User: The target is a bacterial GIY-YIG domain-containing protein.

Target sequence: MVIGTHKVTLPPSMLQRGFWLYAWRVIAPDVQELVYVGRTGDNSSPNASPAYIRMGQHLGSAETQNALRKHLVNRGIPPETCQSFDLVAHGPIYPEVEKPENFSHEDQLLRKQLMEKHIPLRDIVGAMEKQLAEDLGKAGYTLLNTVKWRHKVDPELWKPIRAAFAEHFPRLKEVVDVR

Starting nanobody, numbered sequentially: QVQLVESGGGPVEAGGSLRLSCAASGRSASLRNMAWFRQAPGKEREFLSVLYGPSTTTSIADSVKGRFTMSRDPAKITVYLQMNGLKPEDTAVYYCAAIPPAFIPSSYRPEDVSDWGQGTQVTVSS

Predicted structure:
């Protein structure tokens, strides 16, 4: 039985709320490398959580939040048998939209106005999420998830962010970037 | 490469107002974070404000909060800096800047800027 003191160290910048792009690297029990791509920035609310919150959500027991666990289980891989989980997160790319001090949850007009500011940012980062997943797949990584999104990435915004992920996913350097 | 052209500078009396404009052009100009900096004689460039990507979300430096506001024409690639209650210490060359949307610091530095405009002079007289 393993005696269970474990340390996790977070840089303070990972506490910032906003739109993050991230990829999980999972080493399965048979040493297969598996990848999962995601982002922060809710689809249907004007909230954009820090990326580190995904560490608890994706591997936890809440079925509405635990997509990484579900993907592993669907492949016959209990997450607790994996060798490691690395989260590579970049951001925040944009801040969470600012809520006024007098915000009320019942104010549907204000909520709509916040969503109008949120959606353009969400859509830009969603396009990057899709592009990251596609590029990782083209580079030969095994993806656990499929990312569908209707907006195309802006190549000039994407290029430096892609380069940051390539430092942690080196096979990306051998795949042609979008033009 | 984003090309930036500032306008709207000039002389103004203390207590007065000016609105600076920055026309951005080039690939993906509307998706960049757009910022204003200023440089007073003999001083380093000072961050004033940023507008994040295509949104209306802005951040303003404490030194000018309440007097300066940043905005964008909803239909255009032009960003504005509205300067009210101008003081002689606001005399500076004002620069428009483009910043890649990759991180959000407490204050942006000149080293964070990917593209600068040529600057526009604001001179506030007593």
């Amino acid at each position: 039985m393993v005696i269970g003191t474990h340390k996790v160290t977070l840089p303070p910048s990972m506490l910032q709320r906003g739109f993050w792009l991230y990829a999980w690297r999972v080493i399965a029990p048979d040493v297969q490398e598996l990848v999962y791509v995601g982002r922060t920035g809710d689809n249907s609310s004007p909230n954009a959580s820090p990326a580190y919150i995904r560490m608890g959500q994706h591997l936890g027991s809440a079925e509405t939040q635990n997509a990484l666990r579900k993907h592993l289980v669907n492949r016959g891989i209990p997450p607790e048998t994996c060798q490691s989980f690395d989260l590579v997160a970049h951001g925040p790319i944009y801040p969470e939209v600012e809520k006024p001090e007098n915000f009320s949850h019942e104010d549907q007009l204000l909520r709509k106005q916040l969503m109008e500011k949120h959606i353009p940012l969400r859509d830009i980062v969603g396009a990057m999420e899709k592009q990251l997943a596609e590029d990782l797949g083209k580079a030969g990584y095994t993806l656990l998830n499929t990312v569908k999104w209707r907006h195309k990435v802006d190549p000039e915004l994407w290029k430096p962010i892609r380069a940051a992920f390539a430092e942690h996913f080196p096979r990306l350097k051998e795949v042609v970037d979008v033009r | 490469q984003v090309q930036l052209v500032e306008s709207g500078g000039g002389p103004v009396e203390a207590g007065g107002s000016l609105r600076l404009s920055c026309a951005a052009s080039g690939r993906s100009a509307s998706l960049r974070n757009m910022a204003w900096f200023r440089q007073a004689p003999g001083k380093e460039r000072e961050f004033l404000s940023v507008l994040y990507g295509p949104s209306t979300t802005t951040s303003i430096a404490d030194s000018v909060k309440g007097r300066f506001t940043m905005s964008r024409d909803p239909a255009k690639i032009t960003v504005y800096l509205q300067m009210n209650g101008l003081k002689p210490e606001d005399t500076a060359v004002y620069y428009c800047a483009a910043i890649p949307p990759a991180f959000i610091p407490s204050s942006y530095r000149p080293e964070d800027v990917s593209d600068w405009g040529q600057g526009t002079q604001v001179t506030v007289s007593s």

Reply: All structures and binding outcomes here are computed predictions, not assay measurements.

User: The first mutant combines Gly53Arg and Ala102Ser. Gly53 in CDR2 grazes target Tyr94, and Ala102 in CDR3 makes a backbone hydrogen bond to target His90. Does predicted binding drop?

Reply: Yes, sharply, and no reliable binding pose emerges. Arginine may not fit where glycine sits, but either replacement could be responsible.

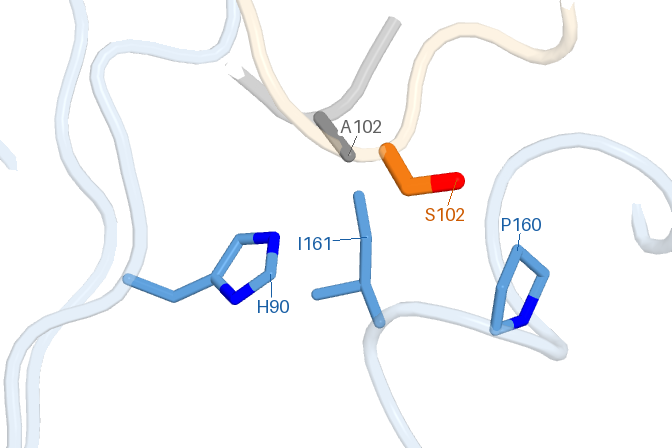
Ala102Ser near target His90, Pro160 and Ile161, with the old side chain gray, the new one orange and target residues blue. Throughout, dashed lines are the polar contacts of just the one model drawn; a bond that most other predictions lack is treated as absent in the text.

User: Phe103 in CDR3 lightly touches target Pro92. Is Phe103Arg predicted to be better, worse or tied?

Reply: Worse, with an uncertain pose. An aromatic ring may support this loop in a way a flexible, charged chain cannot.

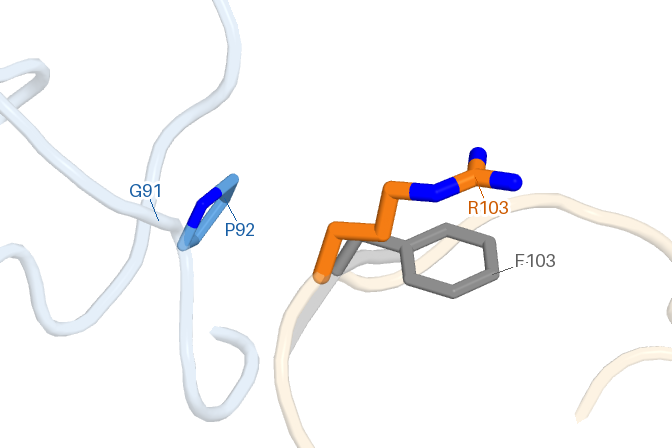
Phe103Arg beside target Gly91 and Pro92.

User: Thr56 in CDR2 brushes target Lys117. Briefly, Thr56Ala and binding?

Reply: Essentially no predicted effect. Alanine makes no lasting contact, suggesting this side chain is dispensable. The starting sequence remains the working design.

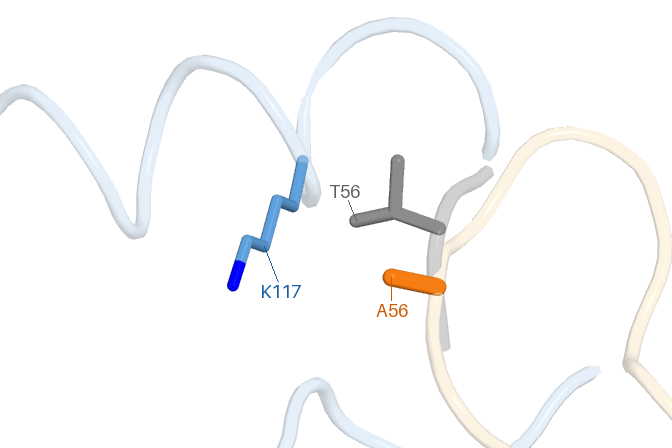
Thr56Ala near target Lys117.

User: Ser55 in CDR2 rests against target Leu121. Is Ser55Thr bad news for predicted binding?

Reply: Neither good nor bad. Threonine keeps that contact, so an extra methyl seems tolerated, but the replacement is not kept.

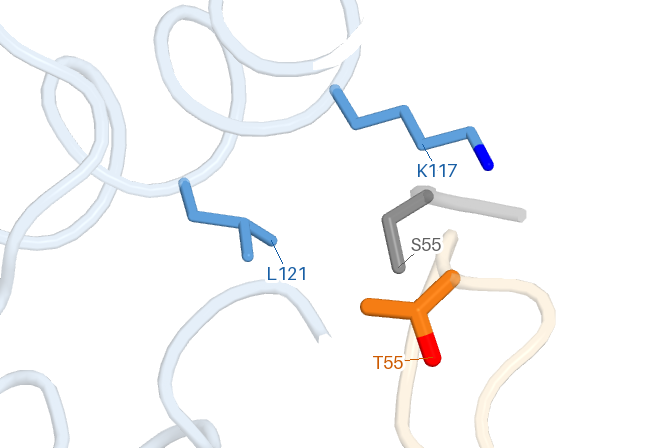
Ser55Thr beside target Lys117 and Leu121.

User: In CDR1, Leu31 contacts target Asp154 and Leu157 and bonds through its backbone to Tyr94, while Arg32 forms a salt bridge with target Glu156. Which way does predicted affinity move with Leu31Val plus Arg32Tyr?

Reply: Upward, and this becomes the working design. Val31 keeps leucine's contacts and adds target Ile124, while Tyr32 only skims Glu156. Binder Arg27 also loses its salt bridge to Glu156, and binder Ser28 gains a hydrogen bond there. Snug packing may matter more here than charge pairing, though neither replacement can be credited alone.

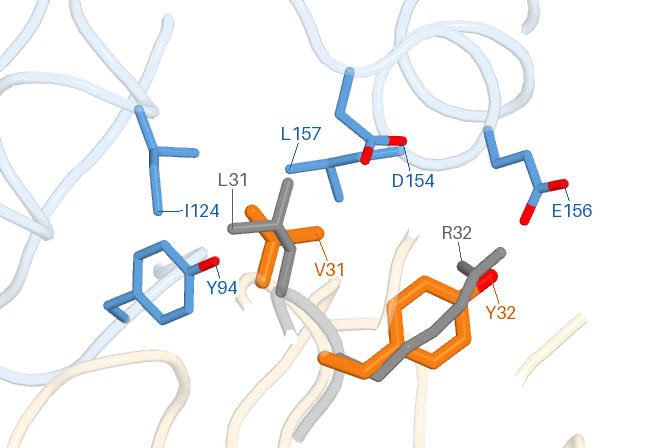
Leu31Val and Arg32Tyr among target Tyr94, Ile124, Asp154, Glu156 and Leu157.

User: Asn33 in CDR1 makes faint contact with target Tyr94. Does Asn33Trp lower predicted binding?

Reply: Yes, greatly. Tryptophan does press against Tyr94, but binder Ser28 loses its bond to target Glu156. The contacts hardly explain so large a fall; the bulky ring may disturb the loops.

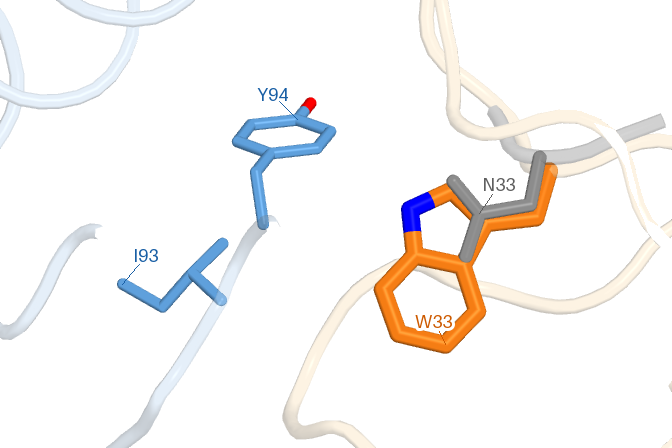
Asn33Trp beside target Ile93 and Tyr94.

User: Ser28 in CDR1 hydrogen-bonds to target Asp154 and Glu156. How does Ser28Pro compare in the predictions: better, worse or tied?

Reply: Worse. Proline still touches both acidic residues but has neither a hydroxyl nor a backbone NH to donate a hydrogen bond, which probably accounts for the loss.

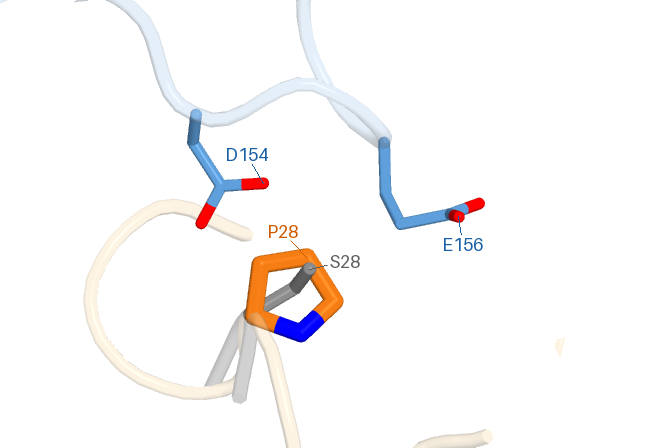
Ser28Pro beside target Asp154 and Glu156.

User: In the working design, Ala102 only grazes the target from His90 to Ile93. In short, what does Ala102Phe do?

Reply: It improves predicted binding and joins the working design. Phe102 makes a backbone hydrogen bond to target His90 and reaches Leu157, Pro160 and Ile161. Its ring likely covers a hydrophobic helix surface beyond alanine's reach.

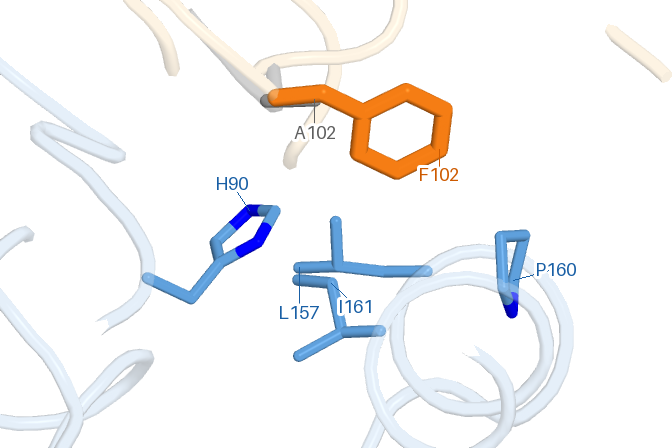
Ala102Phe with target His90, Leu157, Pro160 and Ile161.

User: Ile104 in CDR3 lies against target Pro92, Tyr94 and Pro95, with a backbone hydrogen bond to Gln16. Is Ile104Val bad news?

Reply: No, predicted binding is about level, and isoleucine stays. Valine preserves those contacts and adds a backbone bond with target Pro92. Either branched aliphatic side chain seems to fit.

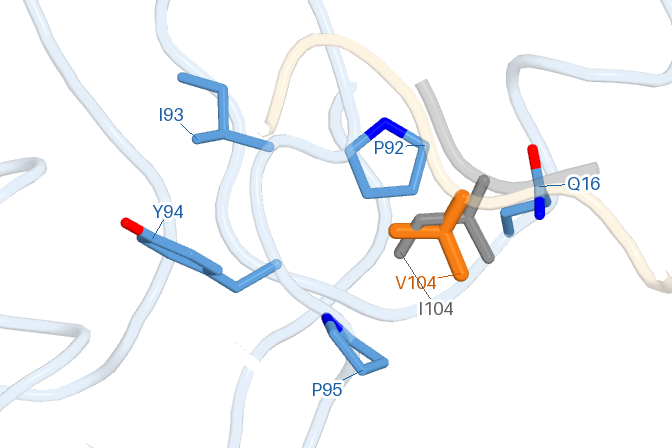
Ile104Val with target Gln16, Pro92, Tyr94 and Pro95.

User: Pro101 in CDR3 nestles against target Ile93, Tyr94 and Leu157. Where does Pro101Arg take predicted affinity?

Reply: Far downward, leaving no dependable pose. A long, charged side chain probably suits this nonpolar spot poorly, and proline's hold on the loop's shape is lost.

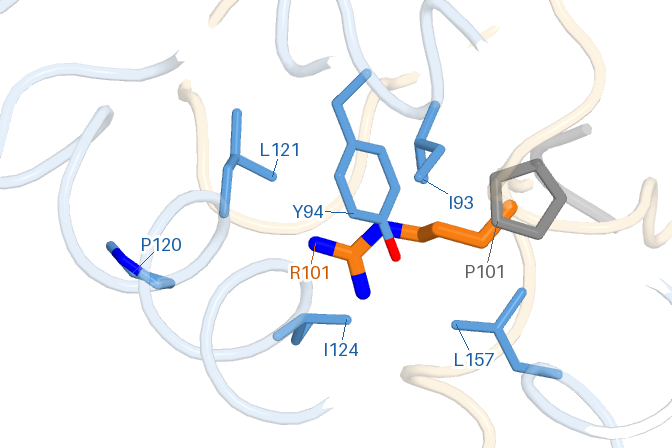
Pro101Arg laid onto the earlier design's pose, near target Ile93, Tyr94 and Leu157.

User: Back at Ile104, which sits on target Pro92, Tyr94 and Pro95, does predicted binding fall with Ile104Phe?

Reply: Yes, steeply, and the binder's placement becomes uncertain. Since valine is tolerated, the likely problem is the ring's size and shape.

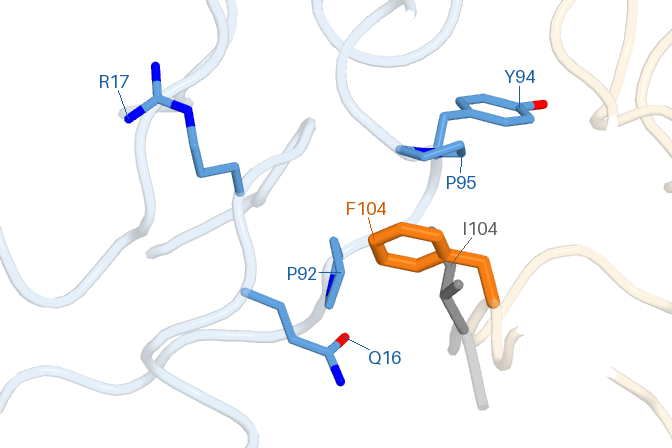
Ile104Phe near target Gln16, Pro92, Tyr94 and Pro95.

User: Tyr52 in CDR2 leans on target Pro95. Would you tag the Tyr52Lys prediction better, worse or tie?

Reply: Much worse, with no trustworthy pose. Aromatic rings stack well on proline, and lysine presumably cannot replace that flat surface.

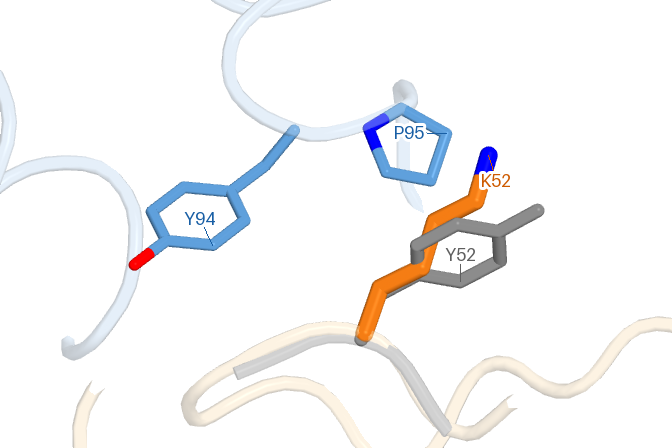
Tyr52Lys laid onto the earlier design's pose, beside target Tyr94 and Pro95.

User: Gly53 skims target Tyr94, and Pro101 contacts target Ile93, Tyr94 and Leu157. Briefly, Gly53Leu with Pro101Met?

Reply: The pair badly impairs predicted binding, and no clear pose remains. Both new side chains are hydrophobic, so crowding or altered loop shape is plausible, but their effects cannot be separated.

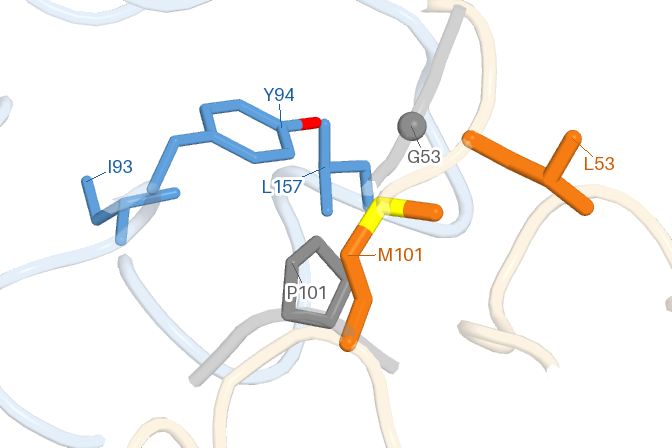
Pro101Met and Gly53Leu near target Ile93, Tyr94 and Leu157.

User: Arg27 in CDR1 now touches target Pro155, and Gly53 still grazes target Tyr94. Is Arg27Tyr with Gly53Ser bad news?

Reply: Yes, predicted binding falls heavily, without a reliable pose. Every mutant lacking Gly53 fares poorly, hinting at tight space or a turn that needs glycine, though each carries another replacement too.

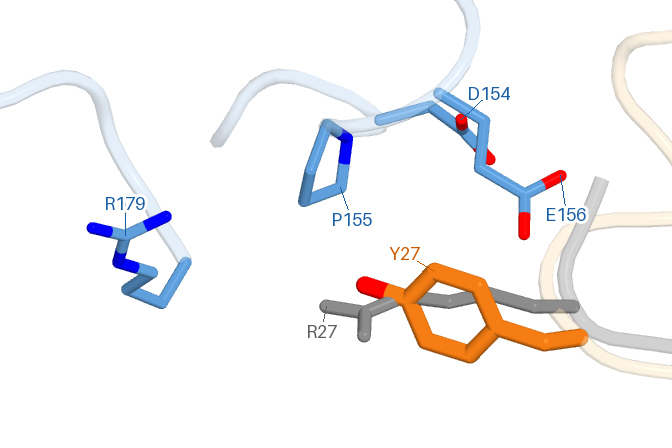
Arg27Tyr laid onto the earlier design's pose, near target Asp154, Pro155 and Glu156.

User: Ser55 still rests on target Leu121. Which direction does predicted affinity go with Ser55His?

Reply: Steeply downward. Histidine contacts target Lys117 instead, and binder Pro54 loses its contact with target Pro120. A ring may push CDR2 off this helix, where serine and threonine both fit.

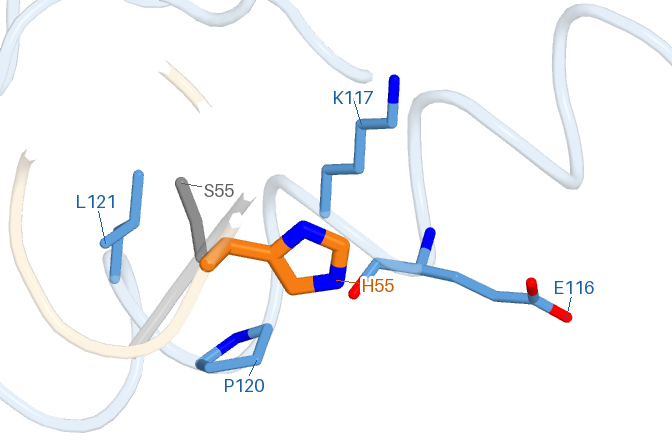
Ser55His near target Lys117, Pro120 and Leu121.

User: Pro100 in CDR3 has no persistent target contact. Does Pro100Val reduce predicted binding?

Reply: No, it climbs, and the working design takes it on. Val100 reaches target Leu157, binder Phe102 settles against target His90, and binder Ile104 gains a backbone bond with target Pro92. Some contacts are lost, including binder Val31's with Leu157, but removing this proline may let CDR3 seat better.

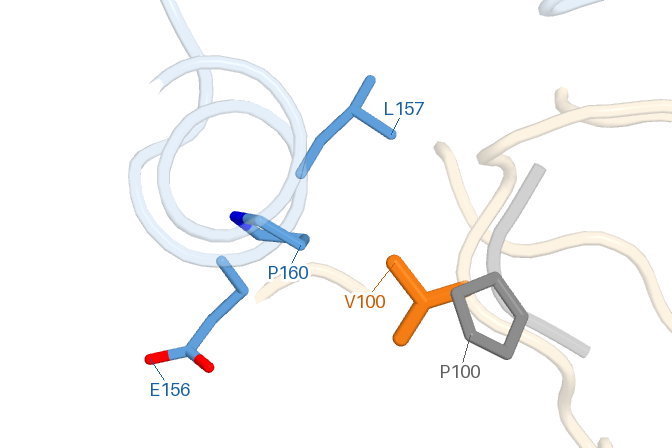
Pro100Val near target Glu156, Leu157 and Pro160.

User: Phe103 just brushes target Gly91 and Pro92. Is Phe103Tyr predicted to be better, worse or tied?

Reply: Better, so it is kept. Tyrosine retains the ring but only grazes target His90 through Ile93, so its own contacts don't explain the gain. Elsewhere, binder Val31 and Tyr32 gain packing against target Leu157, and binder Tyr52 against target Tyr94, while backbone bonds to target Tyr94 and Gln16 disappear. The benefit may be indirect.

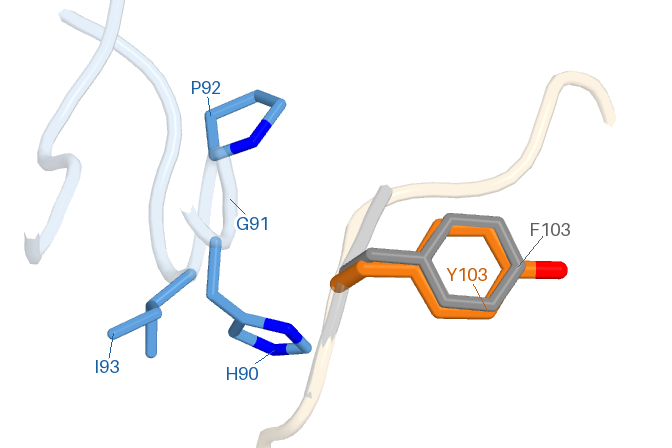
Phe103Tyr beside target His90, Gly91, Pro92 and Ile93.

User: Which design is best overall?

Reply: The one carrying Leu31Val, Arg32Tyr, Pro100Val, Ala102Phe and Phe103Tyr. It is predicted to bind far better than the start, with a confidently modelled interface.

Final sequence: QVQLVESGGGPVEAGGSLRLSCAASGRSASVYNMAWFRQAPGKEREFLSVLYGPSTTTSIADSVKGRFTMSRDPAKITVYLQMNGLKPEDTAVYYCAAIVPFYIPSSYRPEDVSDWGQGTQVTVSS

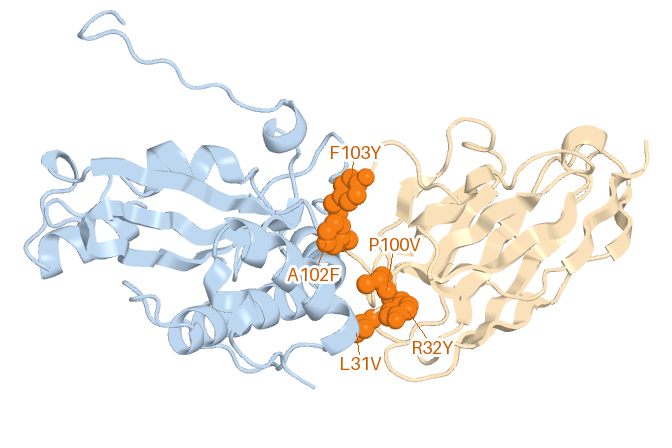
The final complex, with the target pale blue, the binder pale orange and side chains that differ from the start as orange spheres.

User: What does this target want from a binder?

Reply: The predictions favor close nonpolar packing across the target's His90 to Pro95 stretch and the neighboring helices. In CDR3, that means proline at 101 against target Tyr94 and Leu157, phenylalanine at 102 against target Pro160 and Ile161, and isoleucine or valine at 104 over target Pro92, Tyr94 and Pro95. Valine at 100 and tyrosine at 103 help, perhaps by positioning the loop.

In CDR2, they favor Tyr52 on target Tyr94 and Pro95, Pro54 on target Pro120 and Ile124, and small serine or threonine at 55 beside target Leu121. In CDR1, Ser28 supplies a hydrogen bond to target Asp154, while the Val31 and Tyr32 pair covers target Leu157, with Tyr32 also bonding to Glu156.

The predictions disfavor long, positively charged side chains at binder positions 52, 101 and 103, bulky rings at 33, 55 and 104, and proline at 28. Gly53 is probably best left alone.